The starting design was a 63-residue, three-helix minibinder, modelled against the ligand-binding domain of an AsnC/Lrp transcription regulator from Vibrio. Every structure and outcome here was computed, and no affinity was measured.

Target: MEKGGYINGYHAELNAEKLGLDVQVFIHIRLDQTSFSIFEKFAKAVELMPEIEECYSLSGDFDTMIKVRVKSMKAYQEFMSSKLGTLPGVIQTRSEVVIEEHKVGRGVNPDLLGTL

Starting binder: SEELIALLNRLINEDLSDEQVDDIEERANEFAEETDENGSFEEAILIIFIYDFIFMRRLKRRQ

Predicted starting complex, target first:
Amino acid sequence: MEKGGYINGYHAELNAEKLGLDVQVFIHIRLDQTSFSIFEKFAKAVELMPEIEECYSLSGDFDTMIKVRVKSMKAYQEFMSSKLGTLPGVIQTRSEVVIEEHKVGRGVNPDLLGTL
Amino acid sequence: SEELIALLNRLINEDLSDEQVDDIEERANEFAEETDENGSFEEAILIIFIYDFIFMRRLKRRQ
Repeated sequence: MEKGGYINGYHAELNAEKLGLDVQVFIHIRLDQTSFSIFEKFAKAVELMPEIEECYSLSGDFDTMIKVRVKSMKAYQEFMSSKLGTLPGVIQTRSEVVIEEHKVGRGVNPDLLGTL
Repeated sequence: SEELIALLNRLINEDLSDEQVDDIEERANEFAEETDENGSFEEAILIIFIYDFIFMRRLKRRQ
């Protein structure tokens, strides 16, 4: 005999098409440039964190940017409180929440290569 | 919400104790649970701003 929890669970999966909150945040990071090898240490620590989807070195005021992706606001809080502060050399951050994705790419469009 | 805006304003404008910041974080966590269930995108943005300010304050105190 099927319990109500299983039925509700399967119905919730169908509704999850509407409710899959996907928290994406770009975090710009200033690193302590007086620390020897800080960029290497930072990059190695980033590799260990599955919440960090992308990491870039940037020109300009901030040294790096990470893209964080988690499934919920609760997961984001847990990342902020327990993981972000363990990245070495961080002296300043600025976060920007992704409101909407207009265009996302996964590599060079082969059509562009064909027109060359 | 008005309460989230008030919490953020306190973080920005007041010289809060560590205990007061912890209380704000706990309240923000309650809003985050509601937002994960049925909250608006605007509330999610405010909550993330609150978390960002708390992180920056704690980072500066560690330095």

The binder's third helix lay across a target helix and the neighbouring strands. Binder A44, I47 and I48 gathered around target M73, and binder F41 and I45 met target I99. Further along, binder Y51 rested against target Y76 and Q77, binder D52 hydrogen-bonded to target S95, and binder F55 sat among target M80, L84, G85 and T93. From the second helix, binder D36 reached the backbone of target M73 and K74.

Each candidate carried one substitution in the binder and was compared with the parent, meaning the best design up to that point.

## Candidate 1: E25->P

With E25->P, the binder was predicted to bind much more weakly. The glutamate, in the second helix, had only grazed target Q77 and S81, yet the model could no longer place the binder with confidence. Proline lacks the backbone NH that a helix needs, so the damage probably came through the binder's own fold.

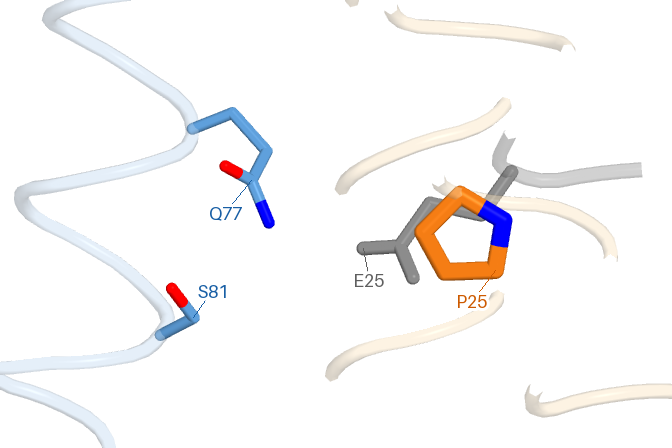
E25->P beside target Q77 and S81, with the old side chain in gray, the new one in orange and target residues in blue. These views use one predicted model apiece and draw its polar contacts as dashes; some don't hold up in repeat predictions, and the text doesn't count them.

## Candidate 2: D36->I

D36->I made the design far less likely to bind, by the model. The aspartate had nestled against target S72 and M73 and hydrogen-bonded to the backbone of M73 and K74, where a target helix begins. Exposed NH groups at the start of a helix welcome an acceptor. Isoleucine offers none, which may be why no reliable pose emerged.

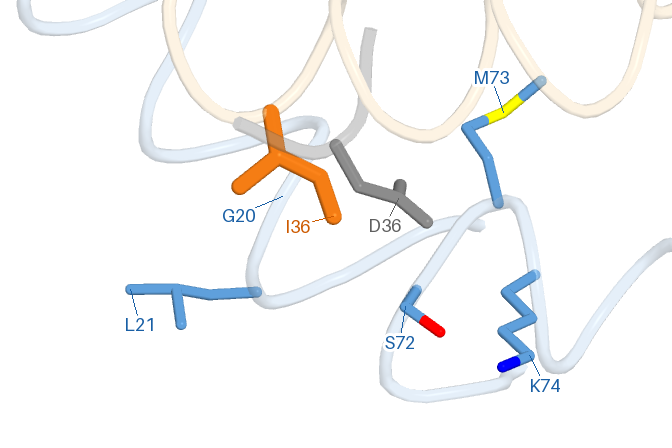
D36->I with target S72, M73 and K74.

## Candidate 3: Y51->V

Predicted binding was about the same after Y51->V, and the parent stayed. Valine at this third-helix position kept the contacts with target Y76 and Q77 and added M80, while binder E33 formed a salt bridge with target K74. A small nonpolar side chain could apparently stand in for the aromatic ring.

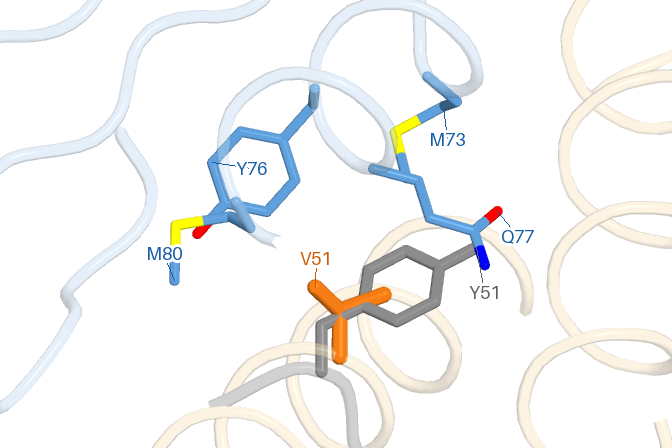
Y51->V near target Y76, Q77 and M80.

## Candidate 4: L11->A

The L11->A candidate was predicted to bind more tightly and became the parent. Neither leucine nor alanine at this first-helix position made lasting contact with the target, although binder I45 gained a contact with target V97. The smaller side chain may have let the helices settle differently, but the contacts offer no direct explanation.

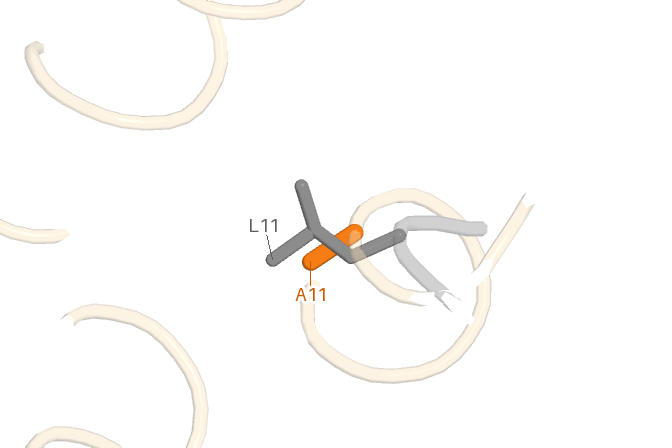
L11->A, with no target residue close enough to be drawn.

## Candidate 5: D36->S

D36->S was predicted to bind far more weakly than the new parent. Serine still hydrogen-bonded to the backbone of target M73 and K74, but lost the packing against S72 and M73. Hydrogen bonding alone therefore seemed insufficient. Aspartate's greater size probably mattered, as may its negative charge, which suits the partly positive start of a helix.

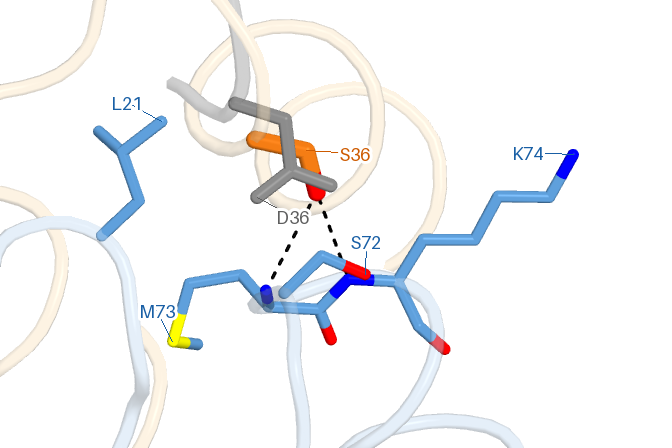
D36->S facing target S72, M73 and K74.

## Candidate 6: R62->W

By the model, R62->W left the design less likely to bind. The arginine, near the end of the third helix, had brushed target G85 in the parent, and tryptophan found no consistent partner. A large hydrophobic ring seems to have had nowhere to bury itself at this edge of the site.

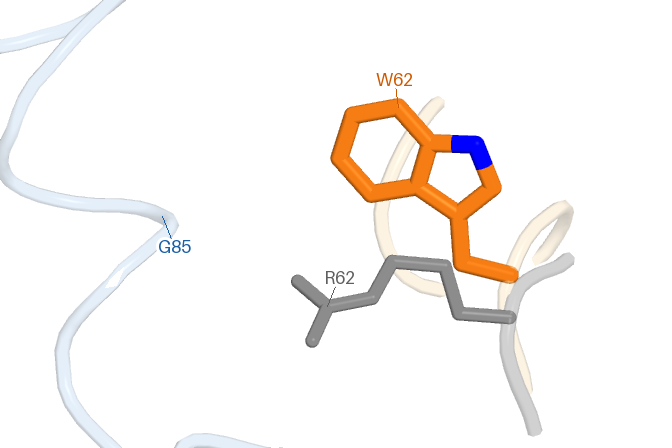
R62->W next to target G85.

## Candidate 7: Y51->H

The Y51->H design was predicted to bind much more weakly. Histidine touched target Q77 and M80 but lost Y76, which both tyrosine and valine had reached. Since valine was tolerated on the earlier parent, smaller size alone is an unlikely cause. Histidine's more polar ring was probably a poor match for this largely nonpolar patch.

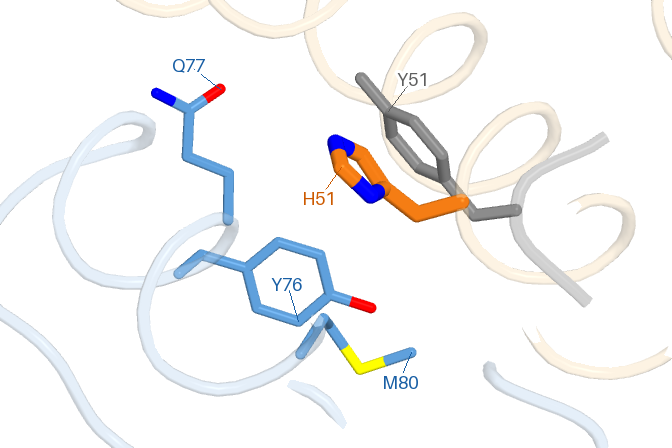
Y51->H among target Y76, Q77 and M80.

## Candidate 8: D36->L

After D36->L, the model judged binding far less likely, and it gave no dependable pose. Leucine is close to aspartate in shape, but its side chain cannot accept hydrogen bonds from the backbone of target M73 and K74. Together with the serine result, this suggested that the site needs both fit and polar chemistry.

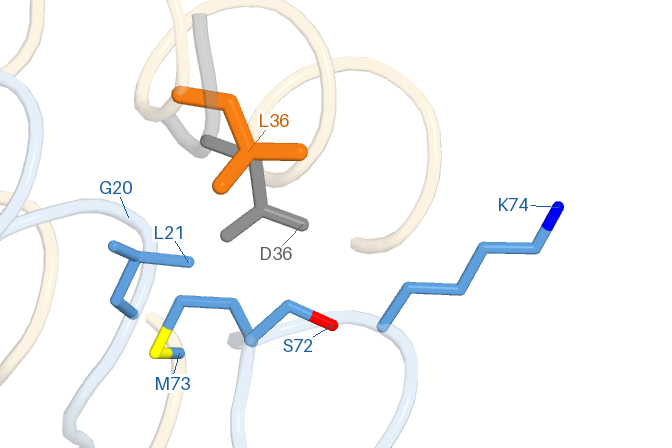
D36->L alongside target S72, M73 and K74.

## Candidate 9: D52->K

D52->K gave a binder predicted to bind far more weakly. The aspartate, midway along the third helix, had touched and hydrogen-bonded to S95 on a target strand, whereas with lysine the binder's placement became uncertain. Lysine replaces an acceptor with a donor and could bring positive charge near target R94, and either change might explain the result.

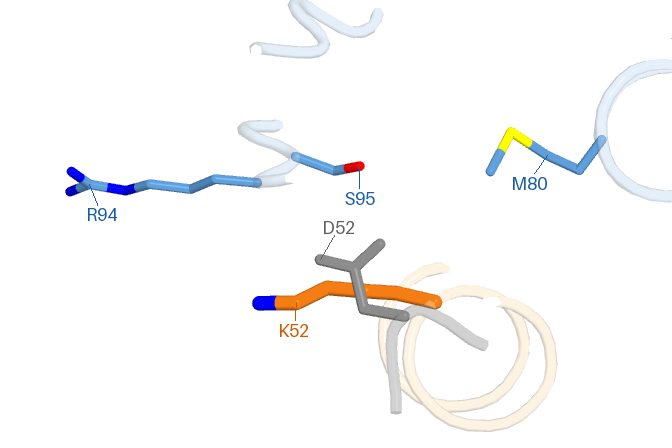
D52->K near target R94 and S95.

## Candidate 10: I45->Y

I45->Y left predicted binding essentially unchanged and was not kept. Isoleucine, early in the third helix, had lain against target V97 and I99, while tyrosine only skimmed V97. Binder F41 traded target I99 for V23 and M73, and binder I48 picked up target S95. This rearrangement may have offset what was lost.

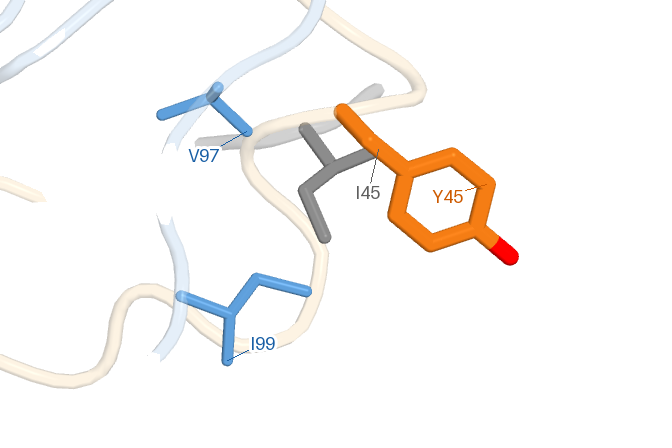
I45->Y beside target V97 and I99.

## Candidate 11: I47->E

The I47->E candidate was much less likely to bind, by the model. Isoleucine had been part of the third helix's nonpolar cluster around target M73, and glutamate hardly reached that methionine. A carboxylate is costly to take out of water, so it probably disturbed this cluster and perhaps the binder's own packing.

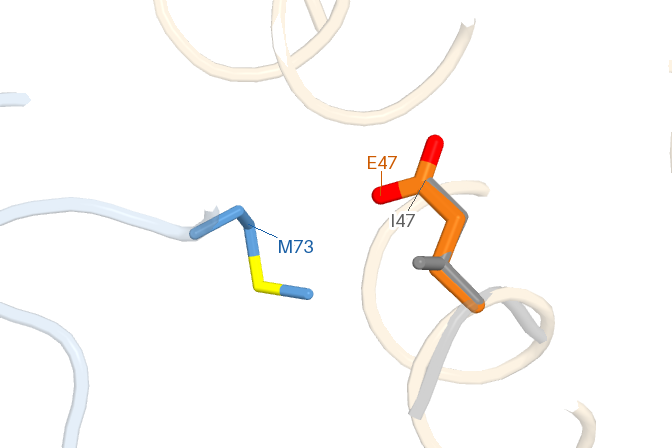
I47->E at target M73, with the old binder laid onto the new pose.

## Candidate 12: F55->T

With F55->T, the design was predicted to bind more weakly. The phenylalanine ring had spanned target M80, L84, G85 and T93, between the helix and a strand. Threonine made only glancing contact with M80, L84 and T93, and neighbouring binder M56 lost target Q92 and T93. The small, polar side chain apparently left this hollow underfilled.

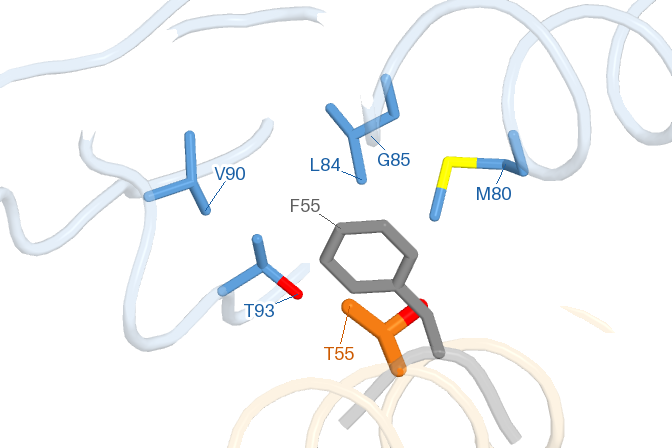
F55->T among target M80, L84, G85 and T93.

## Candidate 13: Y51->Q

Y51->Q was predicted to bind much more weakly. Glutamine made a new hydrogen bond to target Q77 but, like histidine, lost Y76. Binder N29 also lost target Q77, and binder M56 lost target T93. The new bond and a salt bridge from binder E33 to target K74 did not appear to make up for the missing nonpolar contact.

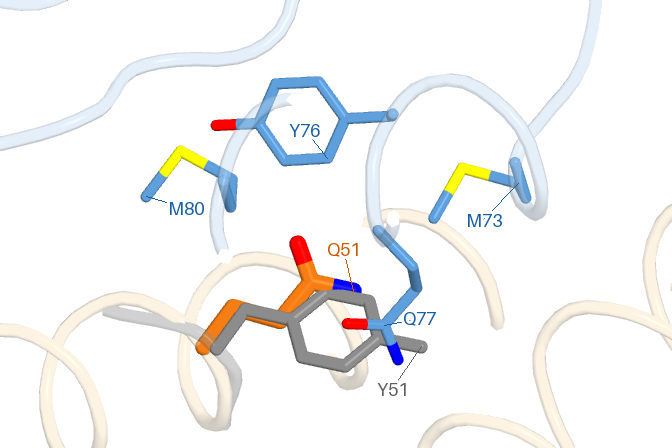
Y51->Q facing target Y76, Q77 and M80.

## Candidate 14: D52->E

The D52->E design was predicted to bind more tightly, and it became the parent, with A11 retained. Glutamate kept the hydrogen bond to target S95, added another to that residue's backbone, and lay against target R94. One extra methylene seems to have carried the same negative charge to a better position along the strand.

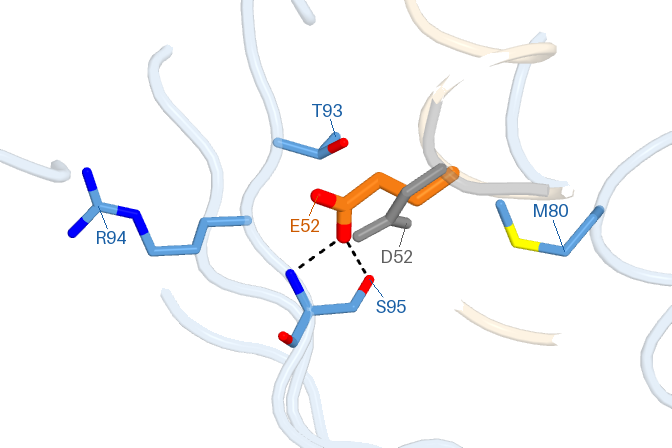
D52->E with target T93, R94 and S95.

## Candidate 15: D36->P

D36->P made binding far less likely, by the model. Proline had no persistent contact with the target, giving up both the packing against S72 and M73 and the hydrogen bonds to the M73 and K74 backbone. It lacks a side-chain acceptor and may also have distorted the second helix. Binder E33 gained a salt bridge to target K74, which did not rescue the design.

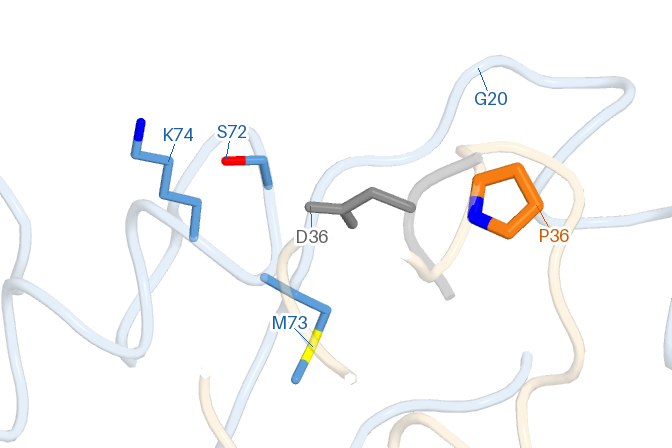
D36->P near target S72, M73 and K74.

## Candidate 16: I48->V

The model saw little difference in binding with I48->V, so the parent remained. Isoleucine, in the third helix, had reached target V25, M73, Y76 and V97, and valine held all of these except M73. The pocket seemed to tolerate a slightly smaller nonpolar residue, perhaps because other binder side chains also covered M73.

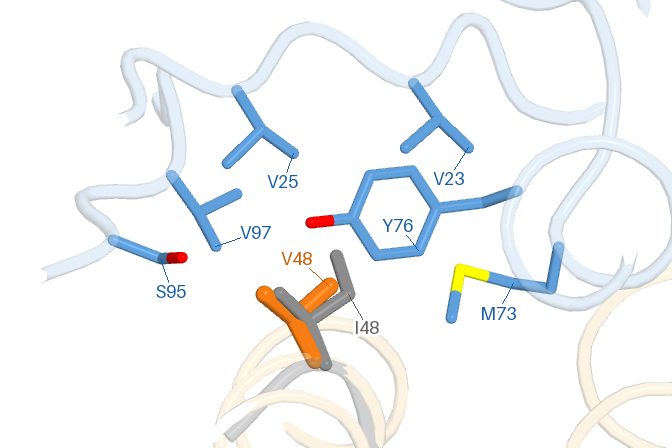
I48->V among target V25, M73, Y76 and V97.

## Candidate 17: S40->D

S40->D was predicted to bind more tightly and joined A11 and E52 in a new parent. Neither residue, in the loop just before the third helix, held a stable target contact. Binder A32 even lost target M73, and binder F41 lost target I99, so the contacts do not explain the gain. Aspartate might cap the binder's helix well or feel a distant attraction to target K18.

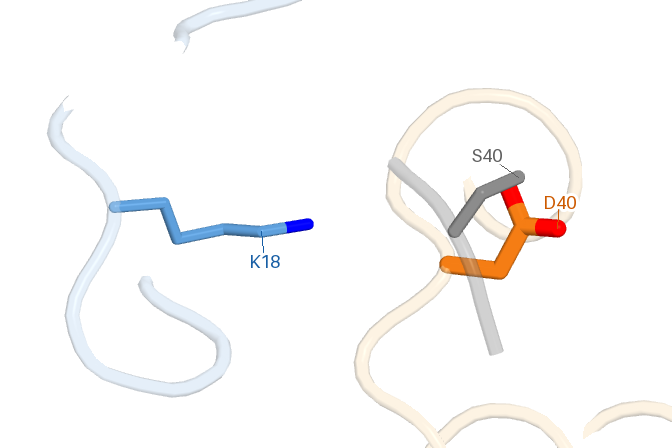
S40->D and target K18, with the old binder laid onto the new pose.

## Candidate 18: I48->V

Tried on the parent carrying D40, I48->V again left predicted binding about level and was not adopted. As before, valine kept target V25, Y76 and V97 and let go of M73. Seeing this in both backgrounds supported the idea that isoleucine's extra carbon contributed little.

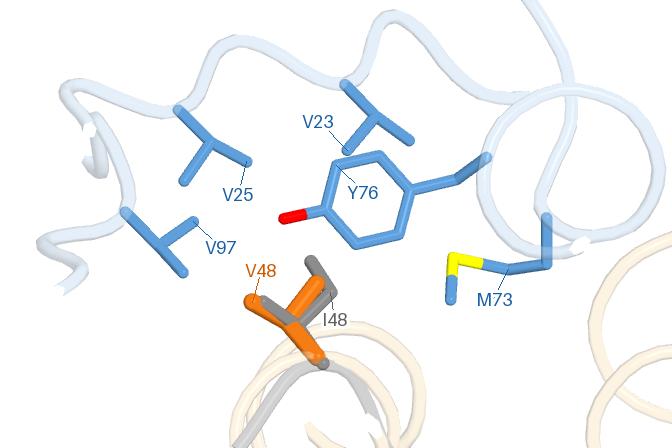
I48->V with target V23, V25, M73, Y76 and V97.

## Candidate 19: E42->M

The E42->M candidate was about as likely to bind as its parent, by the model, and was set aside. The glutamate, near the start of the third helix, had only a faint contact with target A12, and methionine formed no lasting one. This position seemed too peripheral for a nonpolar side chain to add anything.

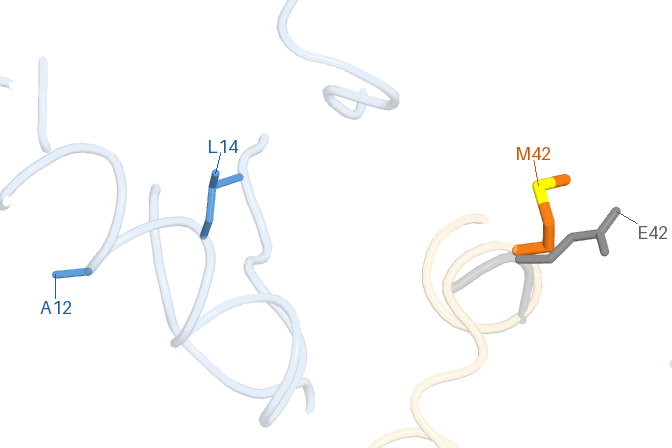
E42->M near target A12 and L14.

## What the predictions favor

The best design was candidate 17, which combined L11->A, D52->E and S40->D. It was predicted to bind much more tightly than the starting design, with a confidently modelled interface.

Final binder: SEELIALLNRAINEDLSDEQVDDIEERANEFAEETDENGDFEEAILIIFIYEFIFMRRLKRRQ

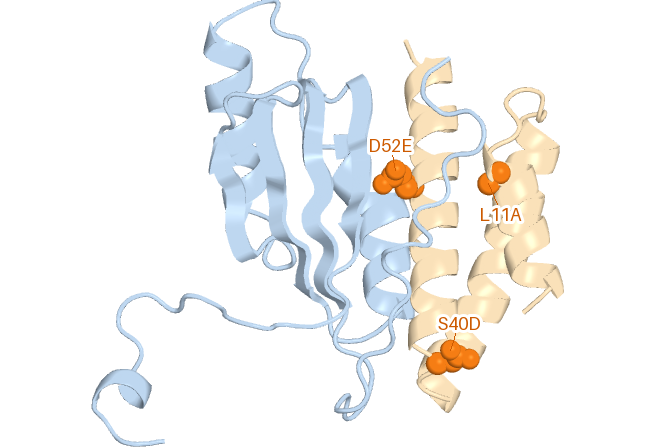
The final complex, with the target in pale blue, the binder in pale orange and the side chains that differ from the start as orange spheres.

Of the retained substitutions, only E52 engaged the target directly. The predictions also favor A11 and D40, though their benefit appears to be indirect.

At the interface, the predictions favor a nonpolar face on the third helix. Binder A44, I47 and I48 surround target M73, while binder F41, I45 and F49 cover target V97. Position 48 can be isoleucine or valine, and position 45 tolerated tyrosine. Position 51 is best served by a side chain with a nonpolar surface that reaches target Y76, such as tyrosine or valine. Position 55 appears to need a large hydrophobic group like phenylalanine against target M80 and L84, with binder M56 and L59 extending the contact over target V90 to T93.

Acidic residues anchor that face: aspartate at binder position 36, against the backbone of target M73 and K74, and glutamate at position 52, against target R94 and S95. The predictions argue against replacing D36, even with a serine that keeps its hydrogen bonds. They also disfavor lysine at 52, glutamate at 47, histidine or glutamine at 51, threonine at 55, tryptophan at 62 and proline within the second helix.